The target is the twitching motility protein PilT.

Target sequence: MIQVIYGKKGSGKTKKILDLANTLAAQVKGNTVFIDDDQRYMYDLKYQVRFVNAGEYNIEDPKMFLGFLIGMMAKDFDLELLFVDGFLRIVNAQLKDLADFFAQLSKASEQHNVRVIMSVSGSEEDRPAFLDEYLLKD

Starting nanobody, numbered sequentially along the chain: QVQLAESGGGLVQPGGSLRLSCSASGGNFALYLMGWYRQAPGKQRELVASIFGFKNPNTNYADSVKGRFTISRDNVEKRVYLEMNNLKPEDTAVYYCNAKLLDKDYWGQGTQVTVSS

In silico complex, binder last:
Amino acid sequence: MIQVIYGKKGSGKTKKILDLANTLAAQVKGNTVFIDDDQRYMYDLKYQVRFVNAGEYNIEDPKMFLGFLIGMMAKDFDLELLFVDGFLRIVNAQLKDLADFFAQLSKASEQHNVRVIMSVSGSEEDRPAFLDEYLLKD
Amino acid sequence: QVQLAESGGGLVQPGGSLRLSCSASGGNFALYLMGWYRQAPGKQRELVASIFGFKNPNTNYADSVKGRFTISRDNVEKRVYLEMNNLKPEDTAVYYCNAKLLDKDYWGQGTQVTVSS
């Protein structure tokens, strides 16, 4: 299952995804991973959350990142929560072209029983229709 | 917005069993910490049981109900259950379904459970 926090830069997405990571990690028995390309956010996370700096792994496109995420799910049977901030910077791609990425990640997340929460930057005018099924609703 | 509706309350004799059900509507059910609370007349509302997760659910129980009550959830049907066995008169209360995520805290209307001869 994928949940997306969508909004413009400066709309509070990073604060929200950090707050979710810290709160939910304290509530699960399994492992929590937080992925970002900015090492500074490691200091905002509680000890239960494993920080991964995606900038260290030379990820150049969405297929590389998909393989990276699925590899983590396949290796760690105790992975329960996976947070992704900075997604569009990591994959270096336009959101409108990513319907297949989200479909494949959604399938993998269901197969491995991992909850994926992602922050995605963009305006309401530019939000592609395929994203609607993934939006975090509150 | 999450809306919660409880059912399954009623009158039962000591030693009896009941199953409470809570239906949820709205998104993000799987991310919520779900719980059952109860409030007896003249007492504060107290946690009975809570559940988070799905493949390795993390449950918590009040000491007074451990071994007798079981919480479970169905993320597909968006339901939470409380199986209550070996009921005692002190279990008499209004039982509330609760859903929490960050600063959001949702409550149902409650269902009465009465344990009496």
């Amino acid at each position: 299952m994928i949940q997306v926090i969508y909004g413009k830069k400066g709309s509070g997405k990073t604060k929200k995804i950090l707050d979710l990571a810290n709160t939910l990690a304290a509530q699960v028995k399994g492992n929590t991973v937080f992925i970002d390309d900015d090492q500074r956010y490691m200091y905002d996370l509680k000890y239960q959350v494993r920080f991964v700096n995606a900038g260290e792994y030379n990820i150049e496109d969405p297929k590389m990142f998909l393989g990276f995420l699925i590899g983590m799910m396949a290796k760690d049977f105790d992975l329960e929560l996976l947070f992704v901030d900075g997604f569009l910077r990591i994959v270096n791609a336009q959101l409108k072209d990513l319907a297949d990425f989200f479909a494949q990640l959604s399938k993998a997340s269901e197969q491995h029983n991992v909850r994926v929460i992602m922050s995605v930057s963009g305006s309401e005018e530019d939000r592609p229709a395929f994203l609607d099924e993934y939006l975090l609703k509150d | 917005q999450v809306q919660l509706a409880e059912s399954g309350g009623g009158l039962v004799q000591p030693g009896g069993s009941l199953r409470l059900s809570c239906s949820a509507s709205g998104g993000n059910f799987a991310l919520y910490l779900m719980g059952w609370y109860r409030q007896a007349p003249g007492k504060q509302r107290e946690l009975v049981a809570s559940i988070f997760g799905f493949k390795n659910p993390n449950t918590n129980y009040a000491d007074s109900v451990k071994g007798r009550f079981t919480i479970s959830r169905d993320n597909v049907e968006k339901r939470v259950y409380l199986e209550m066995n070996n009921l005692k008169p002190e279990d008499t209360a209004v039982y509330y379904c609760n859903a929490k995520l960050l600063d959001k805290d949702y409550w149902g209307q409650g269902t009465q459970v009465t344990v009496s001869s």

All structures and binding effects described here are computed, and only experiments could confirm them.

What happens when the binder's Ala30, in CDR1, becomes Glu? This swap is predicted to stabilize the complex greatly. Alanine touches only the target's Met1, while glutamate keeps that contact and adds a salt bridge to the target's Arg115. The binder's Phe54 also shifts from target Asn113 to Leu81. The new charge pair is the likely source of the gain, and Glu30 is carried forward.

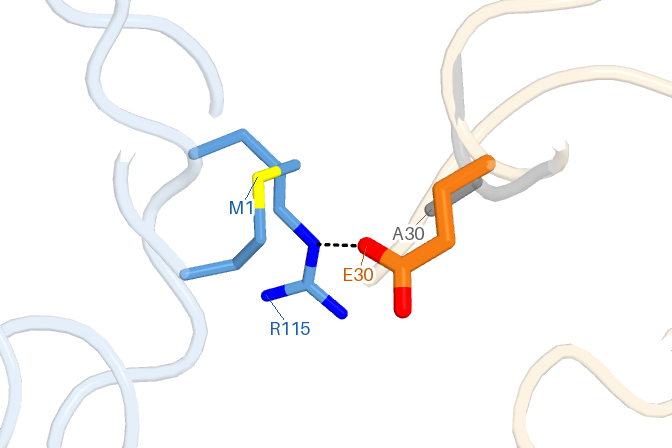
Ala30 to Glu beside target Met1 and Arg115, with the old side chain in gray, the new one in orange and target residues in blue. These views use one predicted model apiece and draw its polar contacts as dashes; only those that persist from model to model count as bonds in the text.

How does Asn58 to Arg, in the binder's CDR2, compare with the best design so far? It is expected to hurt badly. Asparagine hydrogen-bonds to the backbone of target Gln27 and rests against Lys29. Arginine touches both but bonds to the backbone of target Ala26 instead, and the binder's Leu33 loses contact with target Gln27. The longer side chain probably disturbs a close fit, and Asn58 stays.

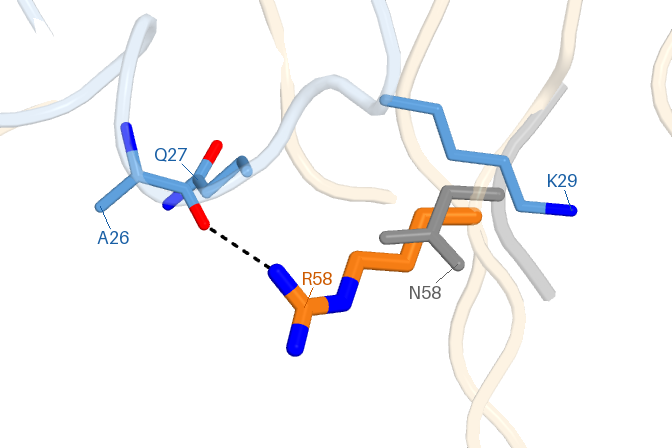
Asn58 to Arg, with target Ala26, Gln27 and Lys29.

What does Phe52 to Trp do in the binder's CDR2? The prediction is a strongly destabilized complex. Phenylalanine lies against the target's Leu24, Gln27 and Val28. The larger ring may not fit there, but the variant cannot be placed reliably on the target, so its contacts are unknown. The swap is dropped.

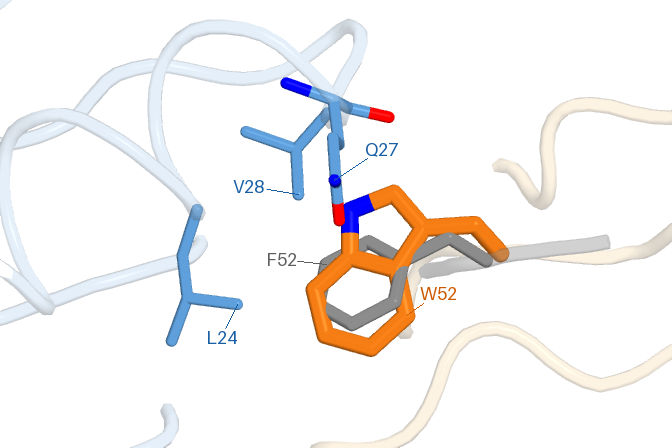
Phe52 to Trp, with target Leu24, Gln27 and Val28.

What if the binder's Glu30 changes to Leu? Affinity is expected to be sharply reduced. Leucine still touches target Met1, and its backbone hydrogen-bonds to target Arg115, but the salt bridge is gone. The binder's Phe54 also parts from target Leu81. This suggests that glutamate's advantage over alanine comes from charge more than size, and Glu30 remains.

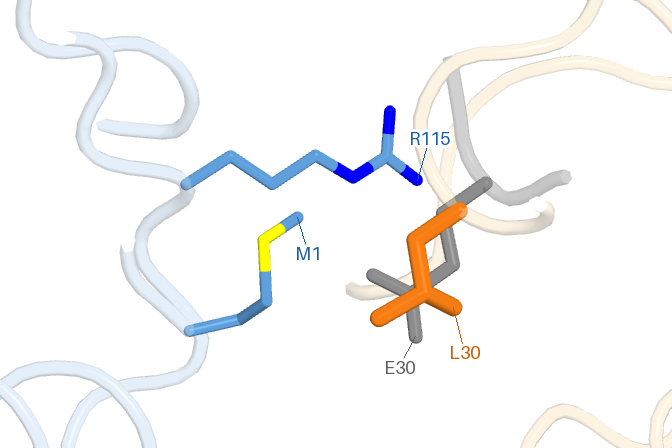
Glu30 to Leu, with target Met1 and Arg115.

How does the binder fare with Asn56 to Arg in CDR2? This swap is expected to enhance affinity. Asparagine only grazes the target's Lys29 and Glu80, whereas arginine forms a salt bridge with Asp78 in a target loop. Elsewhere, the binder's Glu30 leaves target Met1 to lie against Arg115, and the binder's Phe54 settles against target Glu80. A long, positive side chain seems to suit this acidic loop, and Arg56 joins Glu30 in the best design so far.

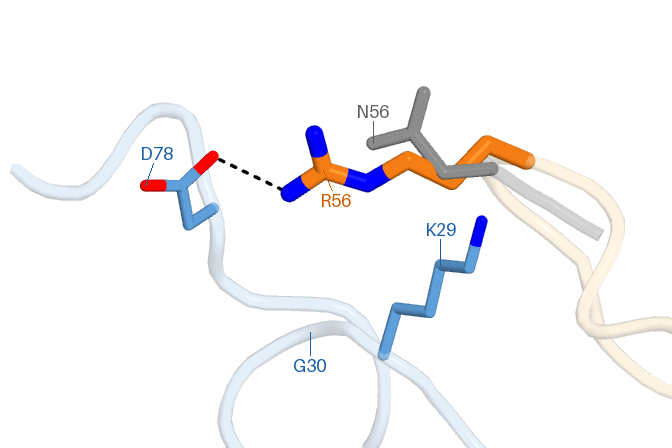
Asn56 to Arg, with target Lys29, Gly30 and Asp78.

What comes of Leu31 to Val in the binder's CDR1? It is predicted to destabilize the complex considerably. Leucine meets the target's Gln3, on a strand, while the shorter valine touches target Leu136 instead. The binder's Asn28 gains contacts with target Gln3 and Lys137, and its Tyr106 bonds to the backbone of target Asp138. These additions apparently cannot make up for leucine's fit, so Leu31 stays.

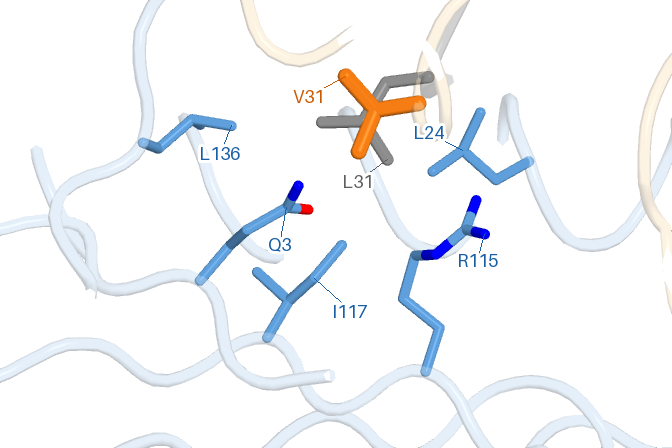
Leu31 to Val, with target residues including Gln3 and Leu136.

What is the effect of Lys55 to Ser in the binder's CDR2? The swap is expected to hurt and is not kept. Lysine hydrogen-bonds to the target backbone at Phe77, Leu79 and His112, and also engages Glu80 and Asn113. Serine retains only the Asn113 contact, probably because it is too short to span these loops. The binder's Arg56 picks up a bond to target Phe77, but its Phe54 loses one to target Glu80.

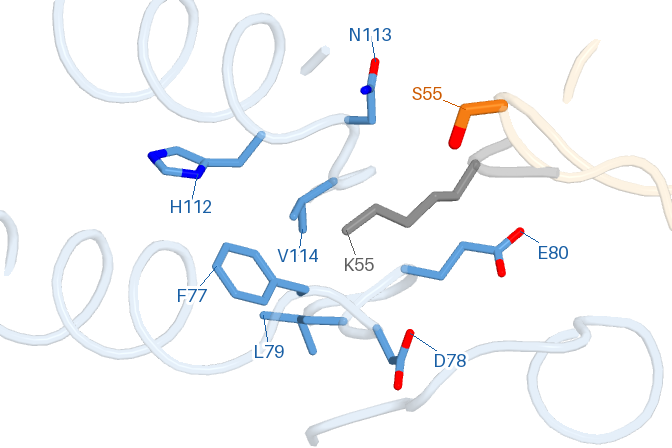
Lys55 to Ser, with target Phe77 through Glu80 and His112 through Val114.

What follows from reversing a charge in the binder's CDR3, Lys104 to Asp? Predicted affinity is essentially unchanged. Lysine forms a salt bridge with the target's terminal Asp138, and aspartate finds no lasting partner. A bridge at a possibly mobile chain end may be worth little. The best design so far keeps Lys104.

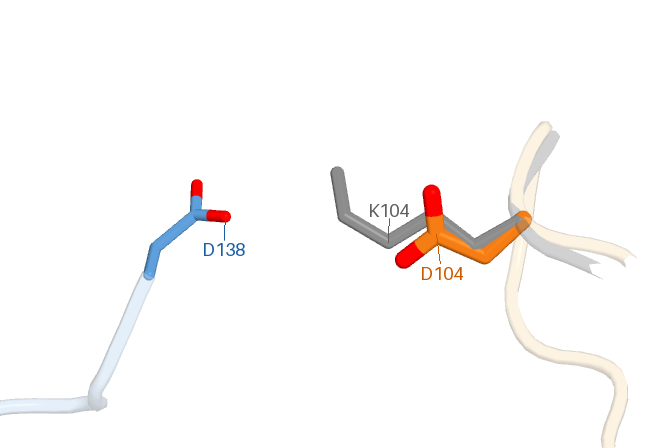
Lys104 to Asp, with target Asp138.

How does the complex respond to Asn28 to Arg in the binder's CDR1? It is predicted to be much less stable. Asparagine sits against target Leu136 and Lys137 and hydrogen-bonds to the latter's backbone. Arginine gives these up to touch target Gln3. Although the binder's Gln1 gains a backbone bond to target Asp138, its Glu30 returns to target Met1 and loses the Arg115 salt bridge. The bulky replacement seems to unsettle the loop, and Asn28 is retained.

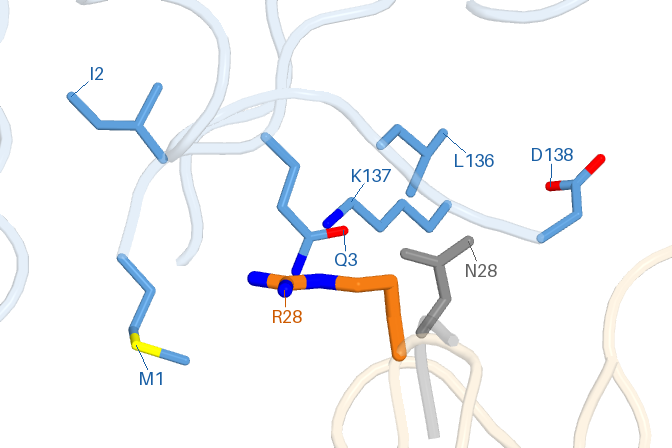
Asn28 to Arg, with target residues including Gln3, Leu136 and Lys137.

What about the binder's Phe52 to Tyr? This is expected to reduce affinity, so Phe52 stays. Both rings contact the target's Leu24, Gln27 and Val28, so the contacts do not explain the loss. Taken with the tryptophan trial, it may mean that this largely hydrophobic patch has little tolerance for extra bulk or polarity.

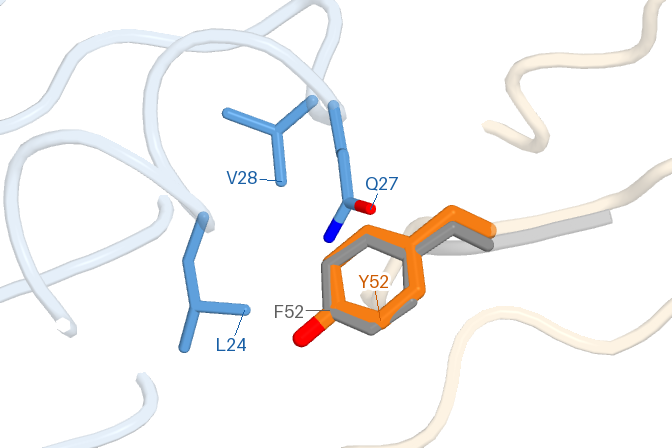
Phe52 to Tyr, with target Leu24, Gln27 and Val28.

Where does Glu30 to His leave the binder? The swap is predicted to destabilize the complex and is set aside. In the best design so far, glutamate hydrogen-bonds to target Gln3 and pairs with Arg115. Histidine touches target Met1 and Gln3 but makes neither bond, and the binder's Leu31 and Phe54 lose contacts too. As with alanine and leucine, the missing negative charge is a plausible cause.

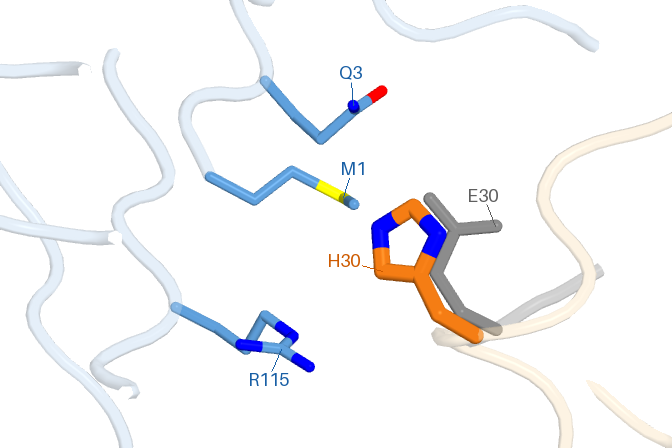
Glu30 to His, with target Met1, Gln3 and Arg115.

What happens with the binder's Leu31 to Ile? Reduced affinity is expected, and leucine is kept. Both isomers touch target Gln3, but their neighbors shift: the binder's Asn28 gains contacts with target Gln3 and Lys137, while its Glu30 rests against target Met1 instead of Arg115. Isoleucine, like valine, branches close to the backbone, which may suit this loop less well.

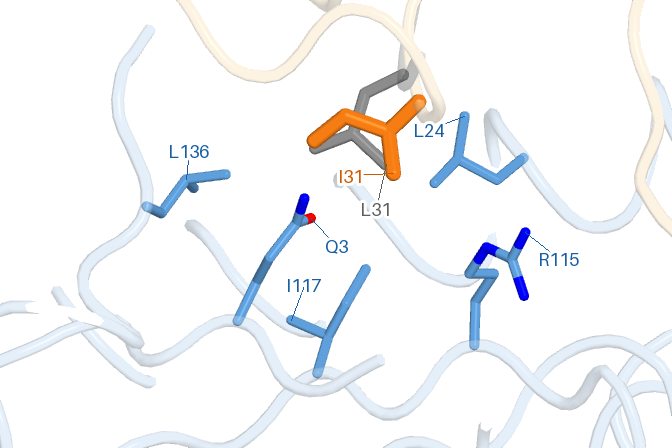
Leu31 to Ile, with target residues including Gln3 and Arg115.

How does Asp105 to Asn, in the binder's CDR3, turn out? It is expected neither to help nor to hurt. Neither side chain stays in contact with the target, which is probably why removing the charge matters so little. The swap is not carried forward.

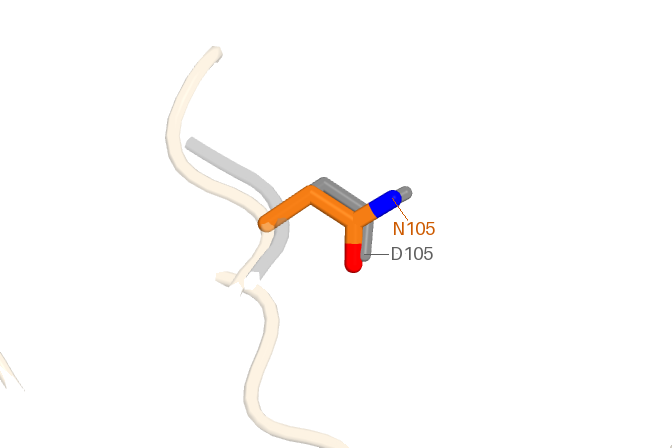
Asp105 to Asn, with no target residue close enough to be drawn.

What does Leu101 to Ile do in the binder's CDR3? This swap is predicted to destabilize the complex, so Leu101 remains. Either residue lies against Leu20 on a target helix, and the variant adds contacts from the binder's Glu30 and Leu31 to target Met1 and Ile117, respectively. The contacts offer no clear explanation, though the altered branching may fit the helix less snugly.

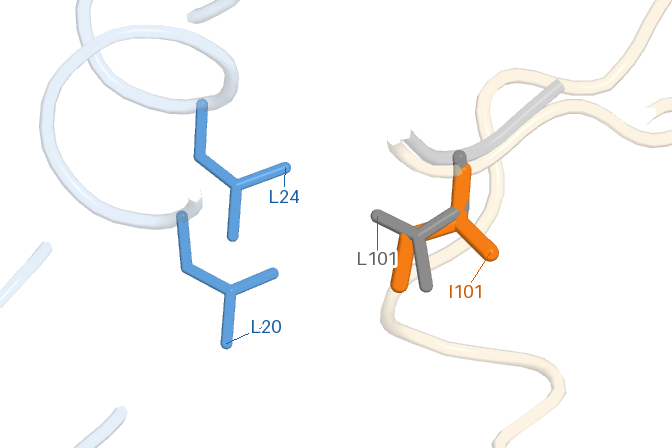
Leu101 to Ile, with target Leu20 and Leu24.

What if the binder's Gly27, in CDR1, becomes Phe? The predicted stability of the complex stays about the same. Glycine just brushes target Lys137, and the ring finds no steady contact. The binder's Asn28 lets go of target Leu136 and Lys137, while its Glu30 and Leu31 reach target Met1 and Ile117. These changes may offset each other, and Gly27 is kept.

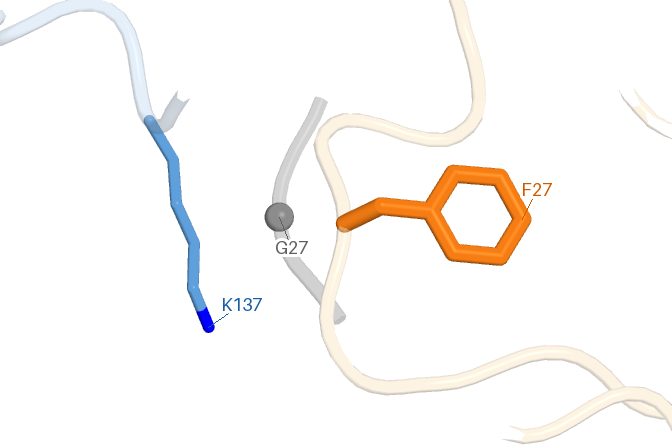
Gly27 to Phe, with target Lys137.

How does Pro57 to Tyr, in the binder's CDR2, compare? It is expected to hurt, and proline stays. Both residues only skim target Lys29. Despite some new CDR1 contacts, the binder's Glu30 loses its salt bridge to target Arg115, and the backbone of its Lys55 loses a bond to target Glu80. Proline's rigidity may help hold the binding loops in position.

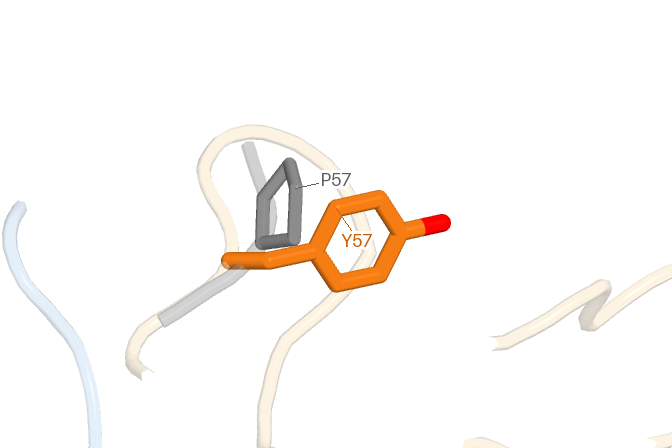
Pro57 to Tyr, with no target residue close enough to be drawn.

What is the effect of the binder's Leu31 to Ser? Affinity is expected to be greatly reduced, and the swap is dropped. Leucine contacts target Gln3, but the serine variant has no dependable modelled position from which to read contacts. Together with valine and isoleucine, it suggests that this site needs both leucine's nonpolar bulk and its shape.

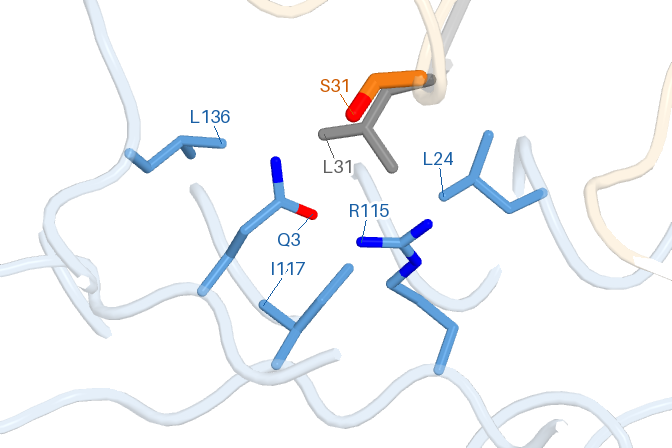
Leu31 to Ser laid onto the earlier design's pose, with target residues including Gln3, Ile117 and Leu136.

The best design overall combines Ala30 to Glu with Asn56 to Arg. Its interface is modelled with confidence, and it is predicted to form a far more stable complex than the starting nanobody.

Final sequence: QVQLAESGGGLVQPGGSLRLSCSASGGNFELYLMGWYRQAPGKQRELVASIFGFKRPNTNYADSVKGRFTISRDNVEKRVYLEMNNLKPEDTAVYYCNAKLLDKDYWGQGTQVTVSS

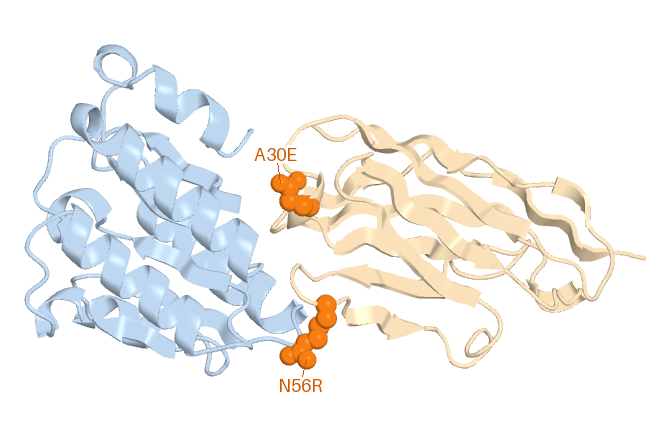
The whole final complex, with the target in pale blue, the binder in pale orange and the changed side chains, Glu30 and Arg56, as orange spheres.

Against PilT, the predictions favor a binder that complements the target's charges: glutamate at position 30 for target Arg115, and arginine at 56 for target Asp78. They also favor a long lysine at 55 to reach the backbone of the target's loops, and compact asparagines at 28 and 58 to bond with the target backbone at Lys137 and Gln27.

The preferred nonpolar side chains are specific in shape: phenylalanine at binder position 52 against target Leu24, Gln27 and Val28, leucine at 31 against target Gln3, and leucine at 101 against target Leu20. The binder's Leu33, Phe54 and Leu102 also line the modelled interface, though no trial varies them.

In the binder, the predictions argue against losing the charge at 30, shortening 31 or 55, enlarging the ring at 52, using isoleucine at 31 or 101, placing arginine at 28 or 58, or trading Pro57 for tyrosine. The swaps tried at 27, 104 and 105 make little predicted difference.